# Nanobody variants against Mahella tRNA-specific adenosine deaminase

Target, the deaminase or one domain of it: MSDKIDRLYKFMSEAIKEAELAAAEGEVPIGAVVAKGDEIIGRGHNQVEGLHDATAHAEMLAIRQAMAAINDWRLDGCELYTTLEPCAMCTGAMMLCRIEQLIYGAPDLKWGCAGTLYNLPRDRRFDRNIEIIAGIGEQRCEEMLKKFFENRRNDN

Starting nanobody: QVQLVESGGGLVQAGDSLTLSCAASGRTSSIDVMGWFRQHPGKEREFVASILWDRPSAYYADSVKGRFTISRDDVKNMVYLQMNSLKPEDTAVYYCAARGGGVIYISAKYYDYWGQGTQVTVSS

Predicted starting complex, target first:
């Protein structure tokens, strides 16, 4: 079935709100939500600095919350929305927990593994195949990252 | 190299239907996504519809949902855009676009291959 773009923007706007929370906490402004049907069942934003945890990515936190919300590690029928292209760790997590669609805002030229450096969710050697849509809210997602890193450069 | 050739454009009246076709040739095994963009006079190219090649999944701009249908014929390396209930605001040059990598981008800047475009004009 075809998906409508307005649904994608609706849920990406919620991921963007999470990214704004990360920025307010002094974290890189990356946000994510997990949607099942019309419901958000998991939310997260980058907390690497606050938790002293290199794995505390927006995607990982949203996925953990979603699994807890349904009391199951299987996220069949779920979509992951994230403001920045996921890295190798997060794409691996999506495959293991059976996320069916990935929607992201901006590409990540340094760590992106969903189309830039690699495309792990679409690699046919894995017994998973995740549909990927990118560029949803891209300008806003990029602006948040630019502003965050510009401010840190000015503080140095 | 991949080459894309659009056909099927023309002048029609509001409410009419029209089918655009896009033929892909060359190194078509490197294509994972094909789609349609359109360009209104004086505007940037905007996303219309796209389809994943290996597993059919289609996405549509809000302005065309329910009226346009994208489909493919992988034997012929063809993509079609069925346009129903056409409106004057659908008047544009329609471009076929393609990329590798298995990611549907809604932004034109990430597509590697483009056709020359076909004019669709919808009169009231």
């Amino acid at each position: 079935m075809s998906d409508k773009i307005d649904r994608l923007y609706k849920f990406m706007s919620e991921a963007i709100k999470e990214a704004e929370l990360a920025a307010a906490e002094g974290e890189v402004p990356i946000g994510a939500v997990v949607a099942k049907g019309d419901e958000i069942i998991g939310r997260g934003h980058n907390q690497v600095e606050g938790l002293h945890d290199a794995t505390a990515h927006a995607e990982m936190l949203a996925i953990r919350q979603a699994m807890a919300a349904i009391n199951d590690w299987r996220l069949d029928g779920c979509e992951l929305y994230t403001t920045l292209e996921p890295c190798a760790m997060c794409t691996g997590a999506m495959m293991l927990c059976r996320i069916e669609q990935l929607i992201y805002g901006a590409p990540d030229l340094k760590w992106g593994c969903a189309g830039t450096l690699y495309n792990l969710p679409r690699d046919r050697r894995f017994d998973r195949n995740i549909e990927i849509i990118a560029g949803i809210g891209e300008q806003r997602c990029e602006e948040m990252l630019k502003k965050f890193f510009e401010n840190r450069r000015n503080d140095n | 190299q991949v080459q894309l050739v659009e056909s099927g454009g023309g002048l029609v009246q509001a409410g009419d239907s029209l089918t655009l076709s896009c033929a892909a040739s060359g190194r078509t095994s490197s294509i994972d996504v094909m789609g349609w963009f359109r360009q209104h006079p004086g505007k940037e190219r905007e996303f219309v519809a796209s389809i994943l090649w290996d597993r059919p999944s289609a996405y549509y701009a809000d302005s065309v949902k329910g009226r346009f249908t994208i489909s493919r014929d992988d034997v012929k390396n063809m993509v079609y855009l069925q346009m129903n209930s056409l409106k004057p605001e659908d008047t544009a040059v329609y471009y076929c676009a393609a990329r590798g990598g298995g990611v549907i981008y809604i932004s034109a800047k990430y597509y590697d291959y483009w056709g020359q475009g076909t004019q669709v004009t919808v009169s009231s």

The site centred on a target strand running from Glu131 to Ala134, with Arg122 and Arg124 to one side and Glu138 to the other. The binder's CDR3 paired with this strand through backbone hydrogen bonds, while CDR2 met the arginines and Glu131. Numbering is sequential along each chain and follows no antibody scheme.

All structures and binding outcomes here were computed, and none was measured. Each variant was built on the incumbent, the best design up to that point, and compared with it.

## 1. Ser57Tyr

Ser57 in CDR2 hydrogen-bonded to target Glu131. Ser57Tyr rendered the binder less potent in the prediction and was dropped. The tyrosine lay against Glu131 and bonded to target Gln101 instead, while binder Ile104 lost contact with target Ile133. In this setting, the ring may have disturbed its neighbours.

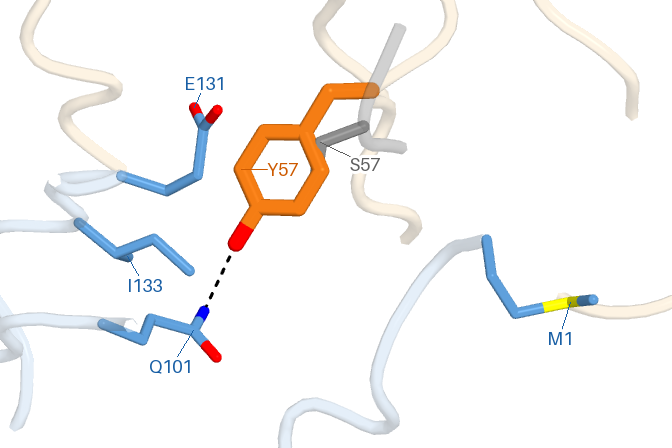
Ser57Tyr near target Gln101, Glu131 and Ile133, with the old side chain gray, the new one orange and target residues blue. Here and below, any dashes link polar atoms that lie close in one sampled model; a bond that most other predictions lack is treated as absent in the text.

## 2. Tyr105Trp

Tyr105 in CDR3 hydrogen-bonded to target Tyr104 and rested on Ala134. With Tyr105Trp, predicted binding improved, and this variant became the incumbent. Tryptophan gave up the hydrogen bond but spread across target Tyr104, Pro107, Ala134 and Gly135, probably burying more of this largely nonpolar patch.

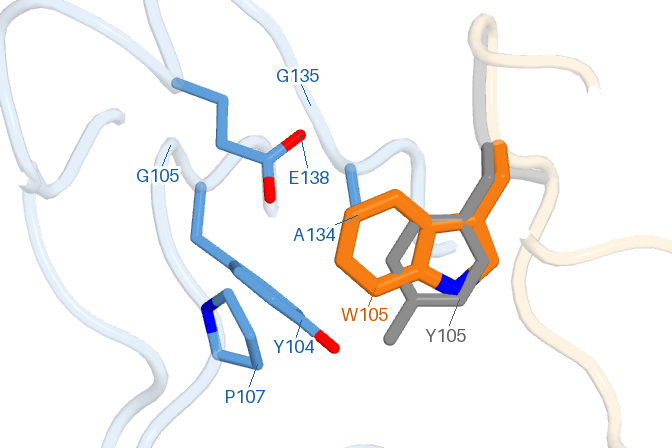
Tyr105Trp with target Tyr104, Pro107, Ala134 and Gly135.

## 3. Tyr59Phe and Val103Ala

Tyr59 in CDR2 hydrogen-bonded to target Gln101 and Glu131 and touched Ile133, while Val103 in CDR3 lay against target Ile132. There was reason to expect much weaker binding from Tyr59Phe with Val103Ala, and neither was kept. Phe59 contacted target Lys4, Ile5, Leu8 and Ile133, and Ala103 still reached Ile132. Either the missing hydroxyl or the smaller nonpolar side chain could have been responsible.

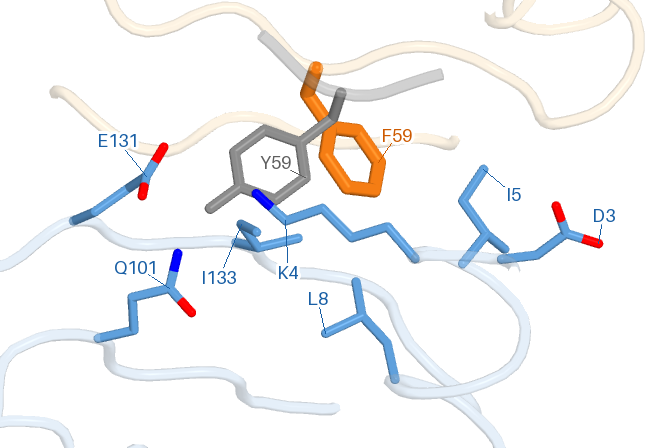
Tyr59Phe with target Lys4, Ile5, Leu8, Gln101, Glu131 and Ile133.

## 4. Leu52Val

Leu52 in CDR2 leaned on target Glu131. Leu52Val left the modelled hold about the same, so the incumbent stood. Valine only grazed target Arg122 and Glu131, and binder Tyr59 settled against Glu131. The leucine contact was apparently minor or easily replaced.

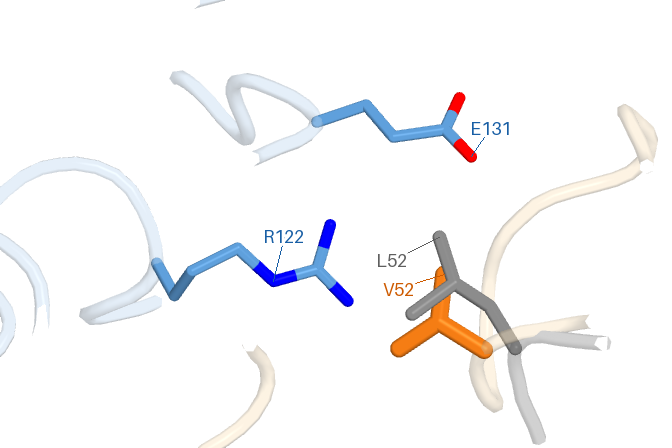
Leu52Val beside target Arg122 and Glu131.

## 5. Trp105Ala and Lys109Arg

Trp105 covered the target patch around Ala134, and Lys109 in CDR3 formed a salt bridge with target Glu138. Trp105Ala with Lys109Arg rendered the binder far less potent in the prediction, and both were discarded. Arg109 bridged to target Glu138 and Glu142, but Ala105 scarcely reached Ala134. Removing the ring seemed the likelier cause, though the mutations were not separated.

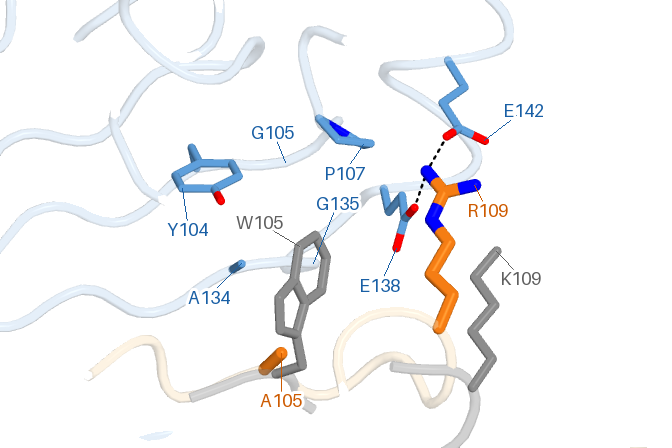
Trp105Ala and Lys109Arg with target Tyr104, Pro107, Ala134, Glu138 and Glu142.

## 6. Tyr110Ile

Tyr110 in CDR3 lay against target Glu138 and hydrogen-bonded to it. With Tyr110Ile, computed binding worsened sharply, and tyrosine stayed. The variant could not be placed reliably on the target. Isoleucine has no hydrogen-bond donor on its side chain, which plausibly made it a poor partner for a carboxylate.

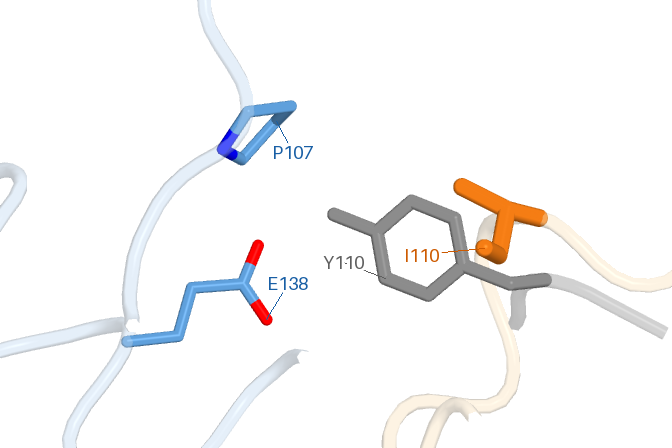
Tyr110Ile near target Pro107 and Glu138.

## 7. Leu52Lys

The incumbent's Leu52 still touched target Glu131. There was reason to expect weaker binding from Leu52Lys, which was not kept. Lysine made a salt bridge with Glu131 but also sat close to target Arg122. That repulsion, which neither leucine nor valine would face, may have outweighed the new bridge.

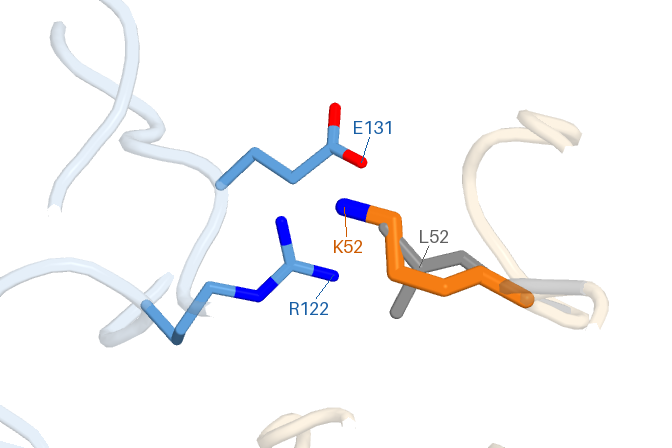
Leu52Lys with target Arg122 and Glu131.

## 8. Tyr110Arg

Tyr110 offered target Glu138 both a hydroxyl and a ring surface. Tyr110Arg loosened the predicted hold and was set aside. Arginine formed a salt bridge with Glu138 but lost the close packing. It fared less badly than isoleucine, suggesting that a polar partner helped here and that tyrosine's shape mattered too.

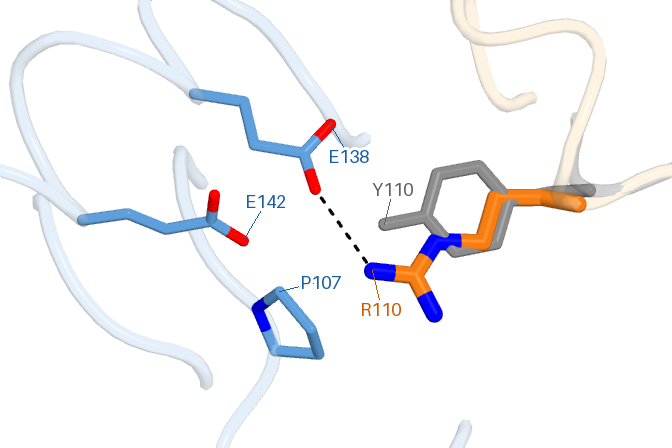
Tyr110Arg near target Pro107, Glu138 and Glu142.

## 9. Ile104Tyr

Binder Ile104 in CDR3 made backbone hydrogen bonds with target Ile132 and Ala134, its side chain resting on Ile133. Ile104Tyr rendered the binder far less potent in the prediction, so isoleucine remained. No dependable bound arrangement emerged. Branched isoleucine suits an extended strand, and the bulkier ring may have prevented the backbones from pairing.

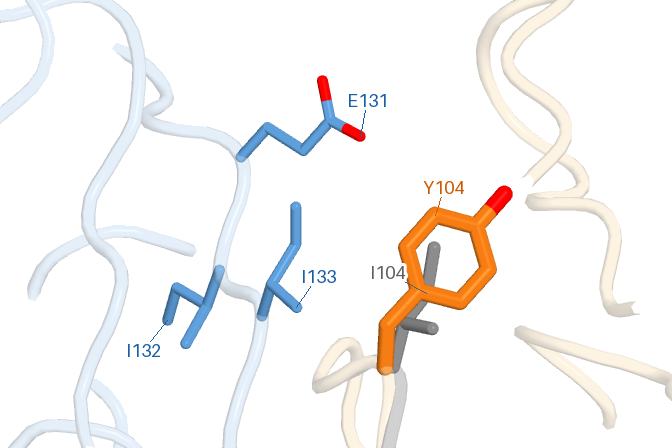
Ile104Tyr beside target Glu131, Ile132 and Ile133.

## 10. Arg55Ser and Lys109Tyr

Arg55 in CDR2 touched target Asn129 near the like-charged Arg122, and Lys109 bridged to target Glu138. With Arg55Ser and Lys109Tyr, predicted binding held roughly level, and the incumbent stayed. Ser55 hydrogen-bonded to target Glu131, while Tyr109 found no lasting partner. Relief of repulsion may have offset the lost salt bridge, or neither position mattered much.

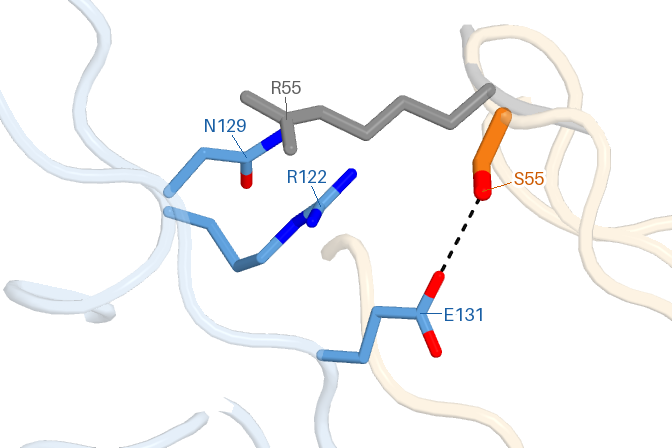
Arg55Ser with target Arg122, Asn129 and Glu131.

## 11. Ser57Tyr and Gly102Glu

Ser57 hydrogen-bonded to target Glu131, and Gly102 in CDR3 only brushed target Asn119, Arg122 and Ile132. There was reason to expect stronger binding from Ser57Tyr with Gly102Glu, and the pair entered the incumbent.

Glu102 formed salt bridges with target Arg122 and Arg124, while binder Asp54 lost its bridge to Arg122. Tyr57 lay against target Glu131 and Ile133 and bonded to Gln101, as binder Tyr59 lost its bonds to Gln101 and Glu131. Ser57Tyr alone had lowered predicted binding in an earlier background, so the added acid was a plausible source of the gain, but it was never tested alone.

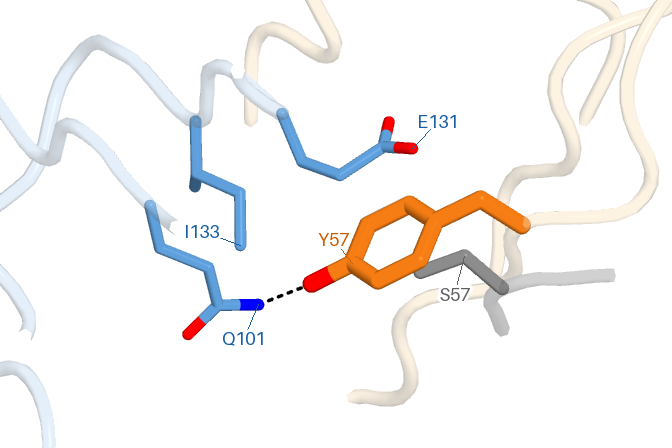
Ser57Tyr with target Gln101, Glu131 and Ile133.

## 12. Trp105Val and Tyr110Ser

Trp105 covered the patch around target Ala134, and Tyr110 engaged target Glu138. Trp105Val with Tyr110Ser made the modelled hold much looser, and neither was retained. The binder's placement became uncertain. Both CDR3 rings had given way to short side chains that probably could not reach the same surfaces.

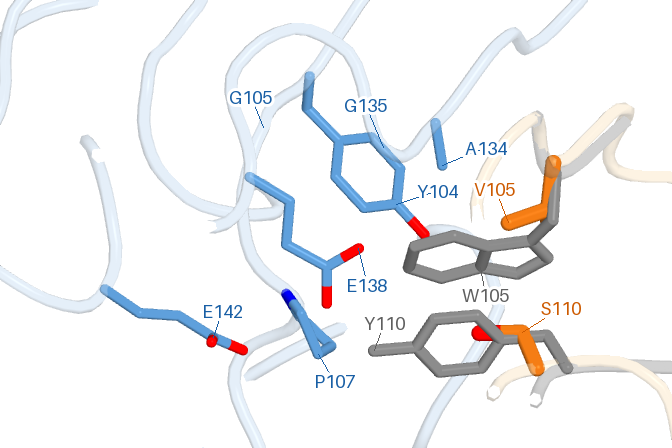
Trp105Val and Tyr110Ser near target Tyr104, Pro107, Ala134 and Glu138.

## 13. Trp105Tyr and Ile106Val

Beside Trp105 and its patch, binder Ile106 paired with the backbone of target Ala134 and touched Gly135 and Ile136. Trp105Tyr with Ile106Val rendered the binder more potent in the prediction, giving a new incumbent.

Tyr105 regained its hydrogen bond to target Tyr104, and Val106 kept isoleucine's contacts. In CDR2, Asp54 and Arg55 gained backbone hydrogen bonds with target Arg122. A slimmer CDR3 may have let the binder settle differently, although the local contacts did not explain the gain. Tryptophan's earlier advantage may have depended on its surroundings.

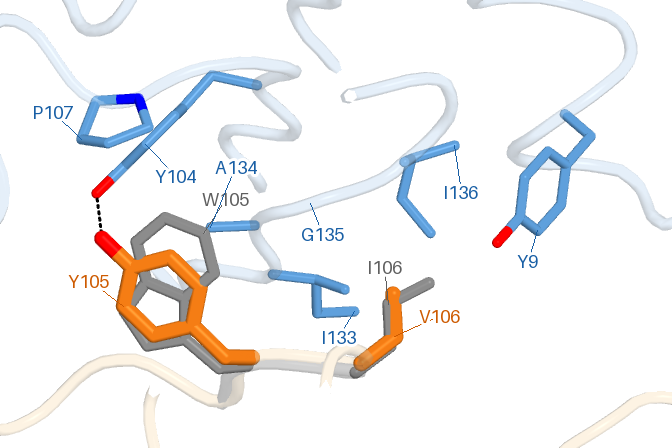
Ile106Val and Trp105Tyr with target Tyr104, Ala134, Gly135 and Ile136.

## 14. Asp54Tyr

Asp54 in CDR2 formed a salt bridge with target Arg124 and a backbone hydrogen bond to Arg122. With Asp54Tyr, predicted binding worsened greatly, and aspartate stayed. Tyrosine hardly met Arg124, and binder Arg55 lost its bonds to Arg122. Glu102 of the binder picked up a bridge to Arg124, but this apparently could not replace a small acid that had helped seat CDR2.

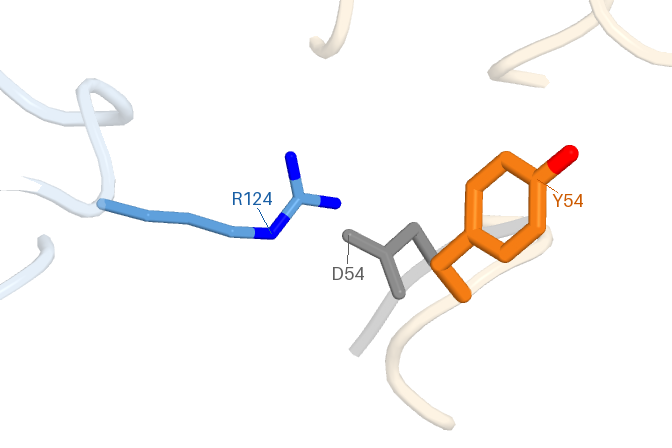
Asp54Tyr beside target Arg124.

## 15. Tyr59Lys and Tyr105Gln

Tyr59 now hydrogen-bonded to target Asp6 and lay against Leu8 and Ile133, while Tyr105 engaged target Tyr104 and Ala134. There was reason to expect far weaker binding from Tyr59Lys with Tyr105Gln, and both were dropped. No trustworthy complex was obtained. Flexible polar side chains were probably poor substitutes for rings on nonpolar surfaces, though their separate effects were unknown.

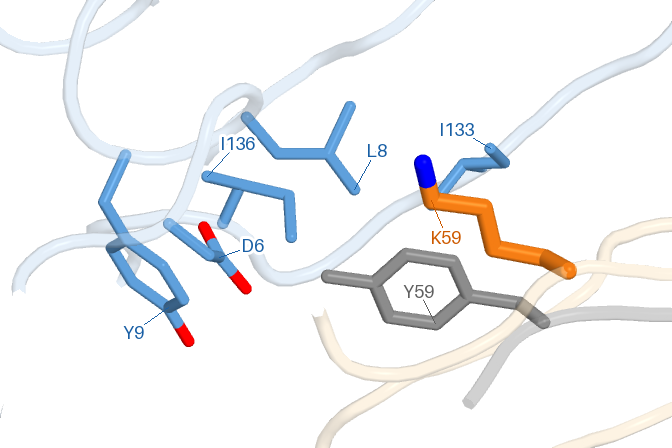
Tyr59Lys near target Asp6, Leu8 and Ile133.

## 16. Tyr105Lys and Tyr110Gln

Tyr105 bonded to target Tyr104 and touched Ala134, and Tyr110 bonded to target Glu138. Tyr105Lys with Tyr110Gln left the computed hold much looser, so both tyrosines remained. The variant had no well-defined position on the target. Both replacements could donate hydrogen bonds, which suggested that polarity was insufficient without the rings.

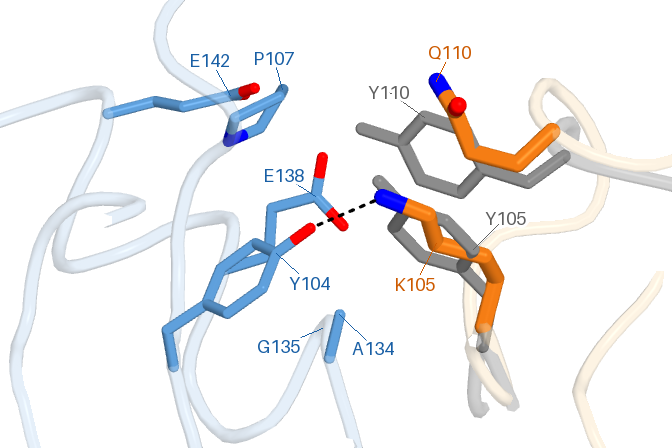
Tyr105Lys and Tyr110Gln near target Tyr104, Ala134 and Glu138.

## 17. Asp54Ser and Val103Thr

Asp54 engaged target Arg122 and Arg124, and Val103 rested on target Ile132. Asp54Ser with Val103Thr rendered the binder far less potent in the prediction, and the incumbent stood. Thr103 kept the Ile132 contact and added hydrogen bonds to target Asn119 and the Ala114 backbone. Ser54 only skimmed the arginines, and binder Arg55 again lost its bonds to Arg122. The resemblance to Asp54Tyr pointed to the missing acid, without clearing threonine.

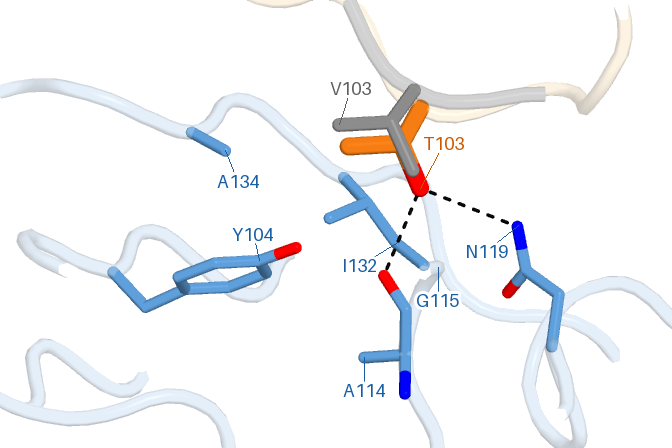
Val103Thr with target Tyr104, Ala114, Asn119 and Ile132.

## The resulting design

Variant 13 was the best overall: QVQLVESGGGLVQAGDSLTLSCAASGRTSSIDVMGWFRQHPGKEREFVASILWDRPYAYYADSVKGRFTISRDDVKNMVYLQMNSLKPEDTAVYYCAARGGEVIYVSAKYYDYWGQGTQVTVSS

It carried Ser57Tyr, Gly102Glu and Ile106Val, with position 105 back at tyrosine. Its predicted binding was far better than the starting nanobody's, and its interface was modelled with confidence.

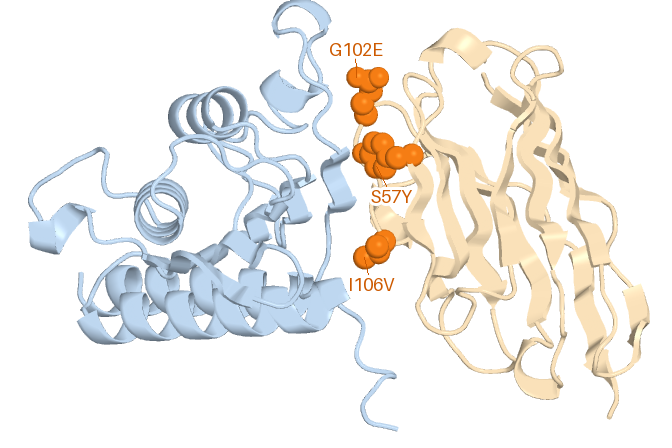
The final complex, with the target pale blue, the binder pale orange and the side chains that differ from the start as orange spheres.

## What this target wants from a binder

The predictions favored a CDR3 strand paired with target Ile132 and Ala134, with branched nonpolar residues at binder positions 103, 104 and 106. They favored an aromatic ring at 105, either tyrosine or tryptophan depending on context, and tyrosine at 110 against target Glu138. Facing target Arg122 and Arg124, they favored acids: Asp54 most clearly, and Glu102 in company with Tyr57. Tyr59 also appeared worth keeping, although it was only changed in paired mutations.

Binder position 52 tolerated valine, and 55 and 109 tolerated a joint change. The predictions argued against a bulky ring at 104, lysine at 52, removing the acid at 54, and stripping the rings from 105 or 110. New salt bridges did not ensure better predicted binding when they came with nearby repulsion or lost packing.